The target was an acyl carrier protein from Pseudoxanthomonas, a member of the family of small proteins that shuttle growing acyl chains between enzymes. The binder was an antibody Fv.

Target sequence: MNEKDRILDRLRTMLQERFDADPNQVTEETKLSQLGVDSILMADMMIDIESDLDFTFKTLDLPKNPSVGDVVRLIQESMQPAG

Starting design: VH: DVQLQESGPSLVKPSQTLSLTCSVTGDSVARKIWSWIRKFPGNRLEYMGFVFRRDITYYNPSLKSRISITRDTSKNQYYLDLNSVTTEDTATYYCANRHLEYWGQGTLVTVSA VL: DIVLTQSPATLSVTPGNSVSLSCRASQSVRKSLHWYQQKSHESPRLLIKYAKFLESGIPSRFSGSGSGTDFTLSINSVETEDFGMYFCQQDHLMSYTFGGGTKLEIK

The two are predicted to dock like this:
Amino acid sequence: MNEKDRILDRLRTMLQERFDADPNQVTEETKLSQLGVDSILMADMMIDIESDLDFTFKTLDLPKNPSVGDVVRLIQESMQPAG
Amino acid sequence: DVQLQESGPSLVKPSQTLSLTCSVTGDSVARKIWSWIRKFPGNRLEYMGFVFRRDITYYNPSLKSRISITRDTSKNQYYLDLNSVTTEDTATYYCANRHLEYWGQGTLVTVSA
Amino acid sequence: DIVLTQSPATLSVTPGNSVSLSCRASQSVRKSLHWYQQKSHESPRLLIKYAKFLESGIPSRFSGSGSGTDFTLSINSVETEDFGMYFCQQDHLMSYTFGGGTKLEIK
């Protein structure tokens, strides 16, 4: 999927720059806590994701220990037209 | 081509509120994160805070009881209010985006009786 | 508060020579350290983000390195337009502080 792949690549870049994560080892199953992203850093990162991808999250509903895939899904849901 | 321009008084009396406006062109105040920074005499820089969507702000703890950052998305502007100023608040004030990539020209505000 | 200590306070260099500017954090900021240049009567200009990533439009003679508490900005073959103030800034864990700056001046 081109949209999903672009979102994932952007997240990998952000995680590499900020948290020194190896993008070759970041998958959708990767837990953000394993990369050193706590709740404060998560909130900071989500704010930057909105700016970077020029959208607004419709909801911030993430499970407690979210994975990269959970964030990708939330971004994709928020980019969909209302309905 | 993001451009930011500070405006407001250059002189404020002690105990009053310092109020500044940042006018943004080339980007959206409504959708992005916008910051205020100041530089004191002697080249010390201080990050003051940012504003994002209506309920999301960050304020430097040293200023938290005195600072308010707000926005008017219809004018594509955002604002700094700093209450109860003293001469120690004399500084050049800058607006910038969240990650400080784009800065305004800066405006000198002197706090003096 | 995370304190950033820059050294030296002033660095005199002949154009063509190379220099390194130091920024030390009082506790780890991981990679969240950024470098700015400010010339007289101008606004600060972002040079390096996240310790080592060169901002678009910045000459390749600028580079950055470091992680955790010790960071370096390097300028290979200083040019006359490079003279001015250099600041480091961190934004780790929603904490935002600047270093005291290094003045780069002509020898």

The site was strongly acidic. Its helical parts comprised Q16 to F19, L35, and the face bearing I40, L41, D44, I47, D48, E50 and S51. Loops supplied D20, G36 to D38, and D54 to T56. In the starting model, VH lay over the region from D44 to D54, while VL covered E17, R18 and D20 and reached across to L41 and D44.

All structures and binding effects described here were computed, and none was measured. Numbering runs sequentially along each chain, not by an antibody scheme. Binder residues carry VH or VL, and unprefixed residues belong to the target. Each mutant was built on and compared with the reference, the best design up to that point.

## Mutant 1: VL K31S

With VL K31S, the binder was predicted to hold the target about as tightly as the reference did. The lysine, in CDR-L1, had packed against D20, whereas the shorter serine only grazed E17 and R18. Losing a positive charge beside an aspartate might have been costly, but this lysine had formed no salt bridge and apparently contributed little. The substitution was not kept.

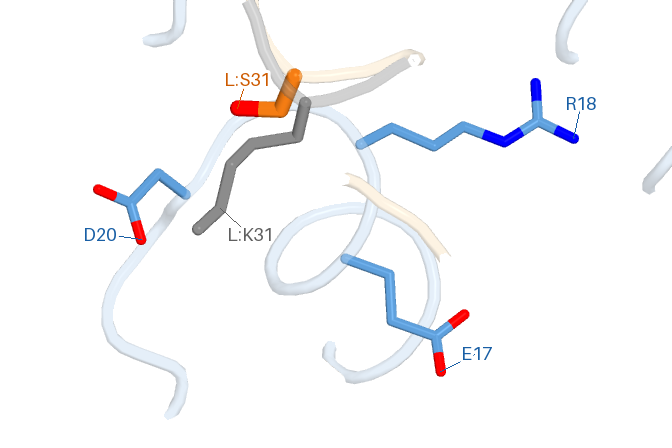
VL K31S near E17, R18 and D20, with the old side chain in gray, the new one in orange and target residues in blue. Dashes in these pictures mark polar contacts in a single prediction; the text follows the consensus of the predictions, so the two can differ.

## Mutant 2: VL R30S and VL Y50D

VL R30S with VL Y50D was strongly unfavorable for predicted binding, and the mutant could not be placed reliably on the target. VL R30, in CDR-L1, had only brushed F19, L35 and G36. VL Y50, in CDR-L2, had packed on E17 and R18 and hydrogen-bonded to R18. Aspartate removed that ring and would have put a negative charge near E17, making it the likelier cause, though the two substitutions were not separated. Both were dropped.

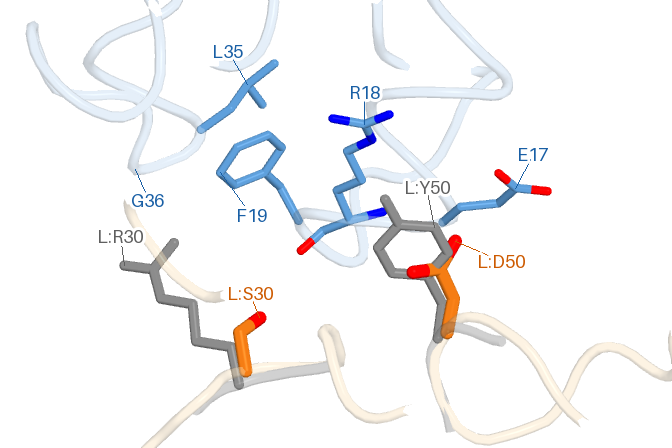
VL R30S and VL Y50D, overlaid on the reference pose, with E17, R18, F19, L35 and G36.

## Mutant 3: VL K31Y

VL K31Y raised the predicted affinity. Where lysine had packed only on D20, tyrosine packed on both F19 and D20 and hydrogen-bonded to D20. In CDR-L3, VL L93 also gained packing on I40. Since serine had changed little here, the benefit probably came from what tyrosine added: a broad ring against a hydrophobic residue, together with a hydrogen bond to the neighboring aspartate. This mutant became the reference.

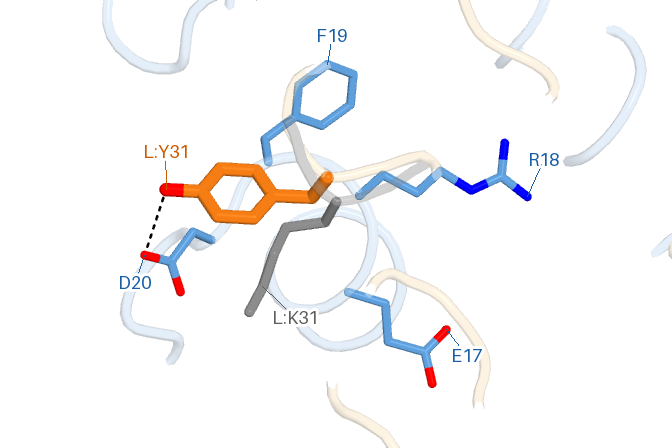
VL K31Y beside E17, R18, F19 and D20.

## Mutant 4: VH K32S and VL Y96G

Modelled binding with VH K32S and VL Y96G worsened sharply, and no dependable complex emerged. VH K32, in CDR-H1, had packed on S51, and VL Y96, in CDR-L3, had made only glancing contact with D44. These modest contacts did not explain so large a loss. Replacing tyrosine with glycine may have loosened the loop or its packing against VH, and the lysine's charge may have mattered near an acidic surface. Neither substitution was retained.

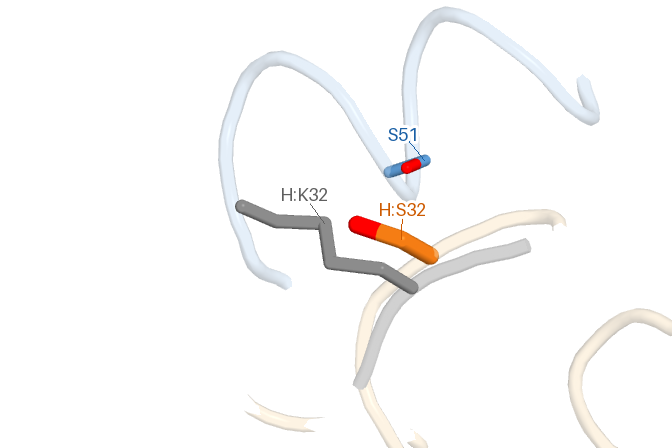
VH K32S, overlaid on the reference pose, with S51.

## Mutant 5: VH R31G

The VH R31G mutant was expected to bind much like the reference. The CDR-H1 arginine had packed on D54 and formed a salt bridge with it. Glycine merely skimmed S51 and D54, and VH I33 lost its packing on I47. The contacts therefore suggested a penalty that did not appear. One possible reason was that an exposed salt bridge gains little over the same charges surrounded by water. The reference kept its arginine.

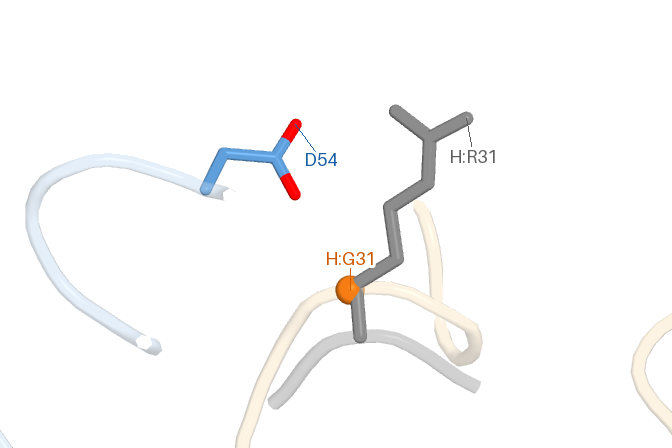
VH R31G next to D54.

## Mutant 6: VH R54E and VL Y50L

The pairing of VH R54E and VL Y50L was highly unfavorable in the prediction, which settled on no trustworthy binding mode. VH R54, in CDR-H2, had formed a salt bridge with E50, so glutamate would have turned attraction into repulsion. Leucine at VL 50 offered neither the flat ring that had packed on E17 and R18 nor a side-chain hydrogen bond to R18. Either change could have been responsible, and both were discarded.

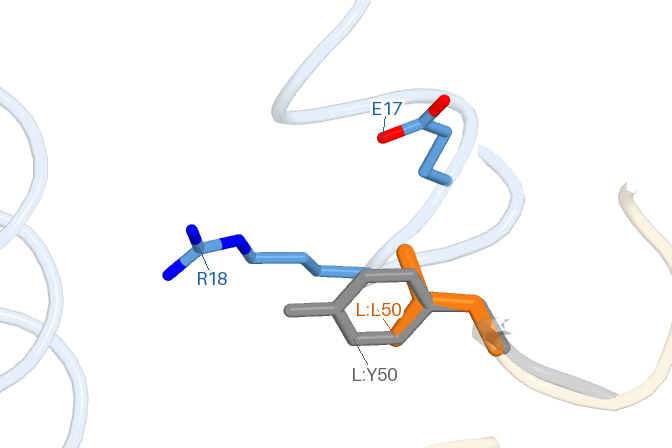
VL Y50L, overlaid on the reference pose, with E17 and R18.

## Mutant 7: VH R98Y and VL F53R

Together, VH R98Y and VL F53R greatly lowered the computed affinity and left the binder's position uncertain. VH R98, in CDR-H3, had formed salt bridges with D44 and D48 and packed on D48. Those aspartates sat one helical turn apart, well spaced for an arginine, and neutral tyrosine could not balance their charge. VL F53, in CDR-L2, had packed on Q16 and E17, so the loss of its ring may also have contributed. The reference stood.

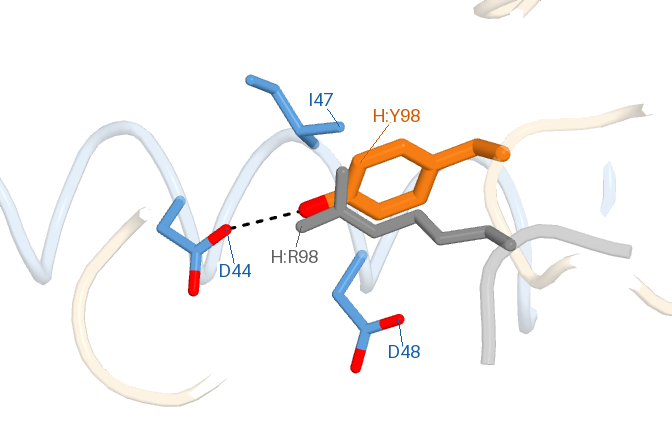
VH R98Y with D44, I47 and D48.

## Mutant 8: VL F53H

Predicted binding with VL F53H held about level. Phenylalanine had packed on Q16 and E17, while histidine packed on E17 alone. VL R30 also picked up a hydrogen bond to the backbone of L35. A smaller, more polar ring thus seemed adequate against E17, and the Q16 contact appeared dispensable. The substitution was not carried forward.

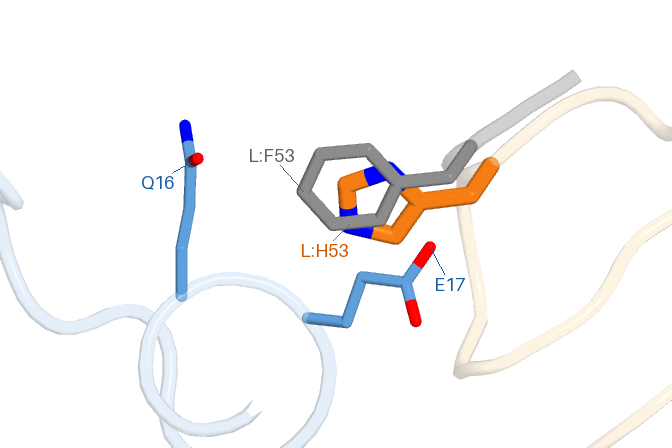
VL F53H alongside Q16 and E17.

## Mutant 9: VL K52R

With VL K52R, the binder was predicted to grip the target more tightly. The CDR-L2 lysine had formed a salt bridge with D20. Arginine preserved it and added hydrogen bonds to the backbone of Q16 and E17. Farther away, VH R54 gained a hydrogen bond to T56, and VL M94 gained packing on I47.

The charge was unchanged, so the advantage probably lay in the guanidinium group, whose spread of donors could serve the aspartate and the backbone carbonyls near the helix end at once. This mutant became the reference.

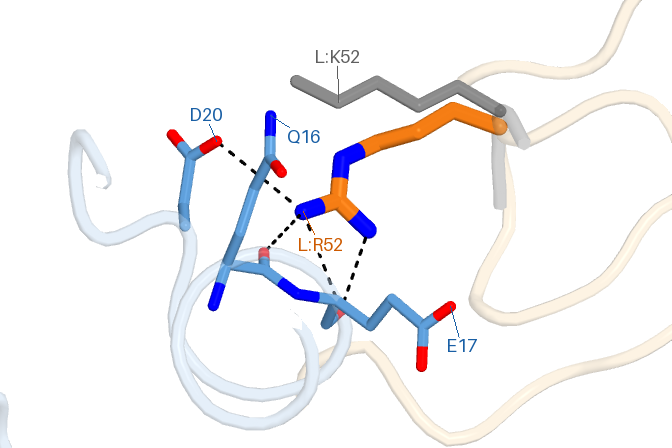
VL K52R with Q16, E17 and D20.

## Mutant 10: VL F53V

VL F53V was unfavorable for modelled binding. Like histidine before it, valine kept the packing on E17, gave up Q16, and came with a hydrogen bond from VL R30 to the L35 backbone. This time, however, the salt bridges from VL K49 to E17 and from VH R53 to D54 were lost, as was the hydrogen bond from VH R54 to T56.

Losing Q16 was an unlikely explanation, since the histidine mutant had tolerated that. More plausibly, a short, branched side chain supported the binding geometry less well than a flat ring. Phenylalanine stayed.

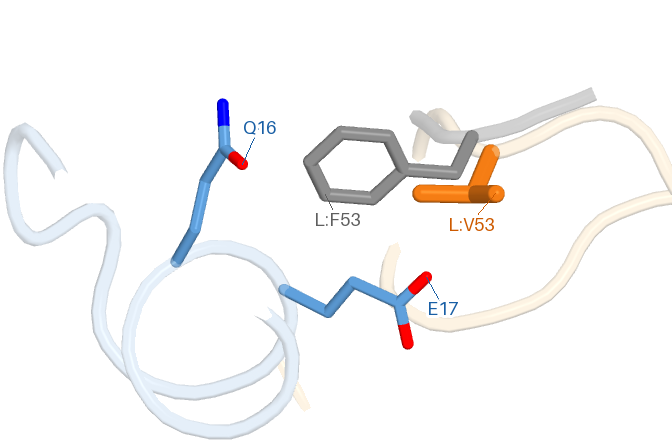
VL F53V alongside Q16 and E17.

## Mutant 11: VH F52L

VH F52L increased the computed affinity. The CDR-H2 phenylalanine had packed on I47, E50 and S51, whereas leucine packed only on I47. In CDR-H3, VH H99 gained packing on D48, while VH R54 lost its hydrogen bond to T56.

The contacts alone did not clearly account for the gain. Leucine may have matched the aliphatic I47 without pressing a bulky ring against polar E50 and S51, letting CDR-H3 settle closer. The substitution joined the reference.

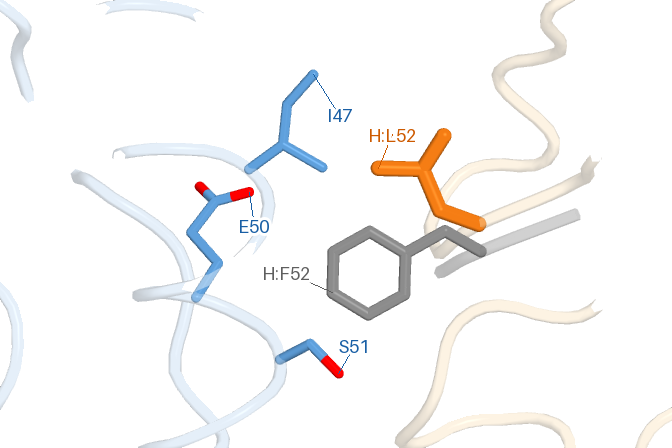
VH F52L with I47, E50 and S51.

## Mutant 12: VH R54L and VL Y31D

Predicted binding with VH R54L and VL Y31D deteriorated severely, with no credible docked arrangement. In this reference VH R54 made only marginal contact with E50 and T56, while VL Y31 packed on R18, F19 and D20 and hydrogen-bonded to D20. Aspartate stripped away the ring and would have faced the like charge of D20, and leucine removed a positive charge near E50. The VL change looked more damaging, but it was not tested alone. Both were dropped.

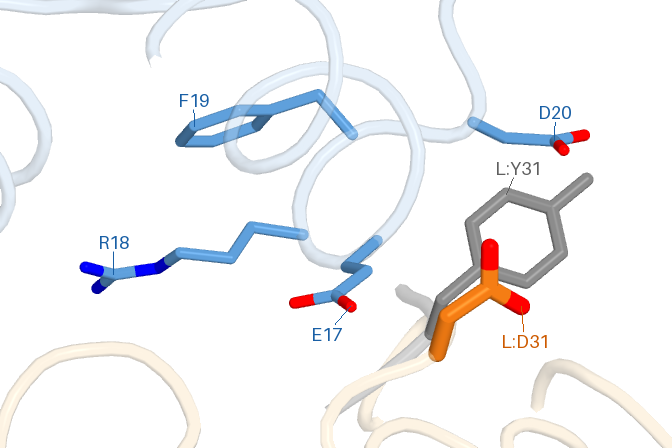
VL Y31D beside E17, R18, F19 and D20.

## Mutant 13: VL H92F

The VL H92F mutant was predicted to bind more loosely than the reference. The CDR-L3 histidine had only grazed L41, and phenylalanine packed against it, a reasonable hydrophobic match. However, VL M94 lost its packing on D44, and VH H99 lost its packing on D48. The larger ring may have won its local contact by nudging both CDR3 loops away from the helix. Histidine was retained.

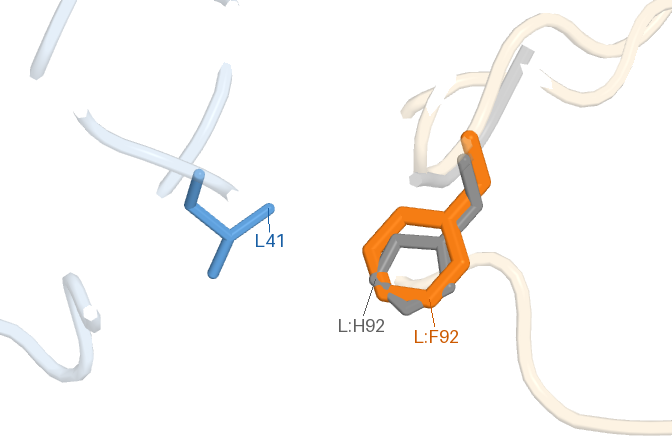
VL H92F next to L41.

## Mutant 14: VH R53L and VH H99N

VH R53L plus VH H99N was markedly unfavorable for computed binding, and the complex could not be modelled with any certainty. VH R53, in CDR-H2, had formed a salt bridge with D54 and hydrogen bonds to T56 and the F55 backbone, none of which a leucine side chain could make. VH H99 had packed on D48 and hydrogen-bonded to it. Asparagine could still donate a hydrogen bond, but had less reach and no ring. The share of each substitution remained unknown, and neither was kept.

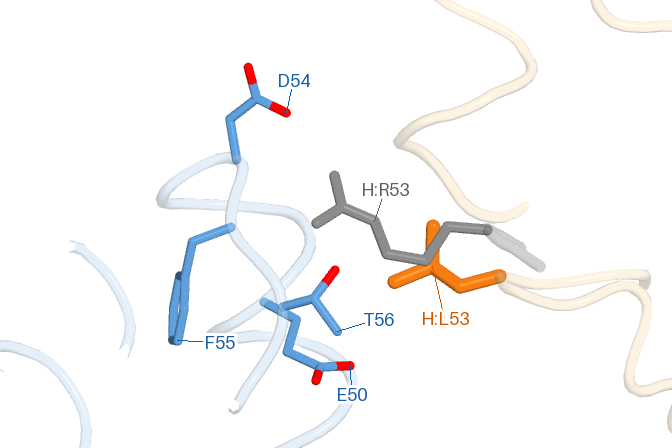
VH R53L with E50, D54, F55 and T56.

## Mutant 15: VL F53Y and VL S95Q

VL F53Y and VL S95Q together raised the expected affinity. Tyrosine packed on E17 but gave up phenylalanine's contact with Q16. At VL 95, in CDR-L3, neither serine nor glutamine touched the target consistently. The new contacts arose in VH: VH R53 packed on E50, VH R54 packed on T56, and VH R98 hydrogen-bonded to the D44 backbone.

This suggested a subtle reseating of the Fv, which could not be assigned to either substitution. Tyrosine did fit the earlier indication that VL 53 suited a ring. Both substitutions entered the reference.

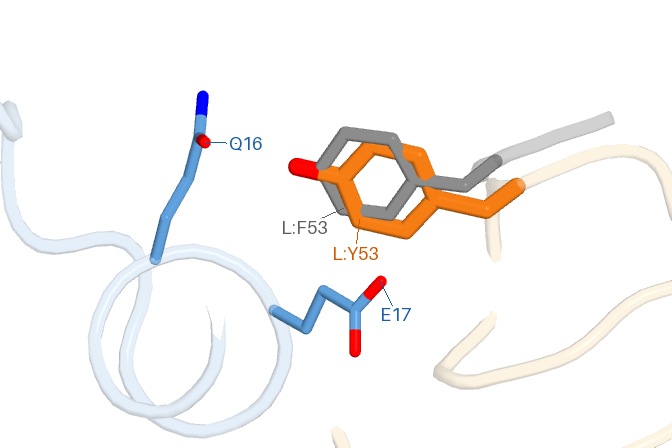
VL F53Y alongside Q16 and E17.

## Mutant 16: VL Y31R

Modelled binding with VL Y31R weakened. Arginine still packed on D20, but lacked tyrosine's hydrogen bond to it and its packing on F19. VL R52 also lost its hydrogen bonds to the Q16 and E17 backbone, and VL H92 lost packing on L41. Like the original lysine, arginine formed no salt bridge here, so ring packing and hydrogen bonding seemed to matter more than positive charge. The reference was unchanged.

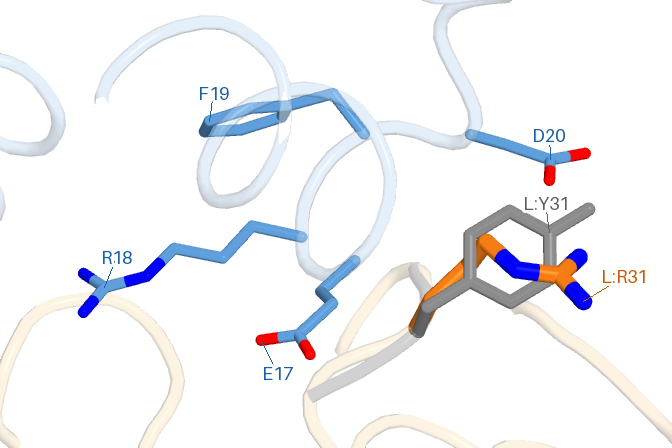
VL Y31R beside E17, R18, F19 and D20.

## The final design

The best design was mutant 15, carrying VH F52L and VL K31Y, K52R, F53Y and S95Q. It was predicted to bind far better than the starting design, and its interface was modelled with confidence.

Final sequence: VH: DVQLQESGPSLVKPSQTLSLTCSVTGDSVARKIWSWIRKFPGNRLEYMGFVLRRDITYYNPSLKSRISITRDTSKNQYYLDLNSVTTEDTATYYCANRHLEYWGQGTLVTVSA VL: DIVLTQSPATLSVTPGNSVSLSCRASQSVRYSLHWYQQKSHESPRLLIKYARYLESGIPSRFSGSGSGTDFTLSINSVETEDFGMYFCQQDHLMQYTFGGGTKLEIK

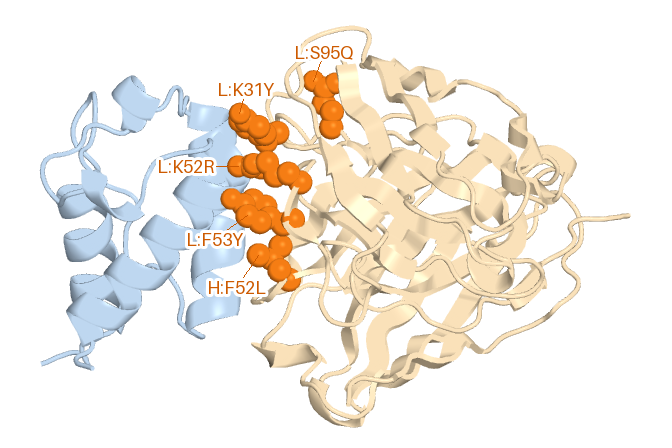
The final complex, with the target in pale blue, the binder in pale orange and side chains that differ from the start as orange spheres.

## What the predictions favored

Around Q16 to D20, the predictions favored aromatic rings and well-placed hydrogen-bond donors. Tyrosine suited VL 31, against F19 and D20, and arginine suited VL 52, linking D20 to the Q16 and E17 backbone. VL 53 preferred a ring against E17 over valine. VL Y50 covered E17 and R18.

Along the helix from I40 to S51, the favored design met hydrophobic residues with aliphatic ones: VL L93 on I40 and L41, and VL M94, VH I33 and VH L52 on I47. VH R98 and VH H99 engaged the D44 and D48 pair, VH R53 reached E50 and the D54 to T56 loop, and VH R54 rested on T56. These four and VL Y50 appeared worth preserving, though each was replaced only in double mutants.

The predictions argued against phenylalanine at VH 52 or VL 92, and every mutant that introduced an acidic residue fared far worse, always alongside a second change. Positive charge was not a general answer either, since VH R31 was dispensable and arginine was inferior to tyrosine at VL 31. Basic side chains appeared most useful where they could bridge several acceptors at once.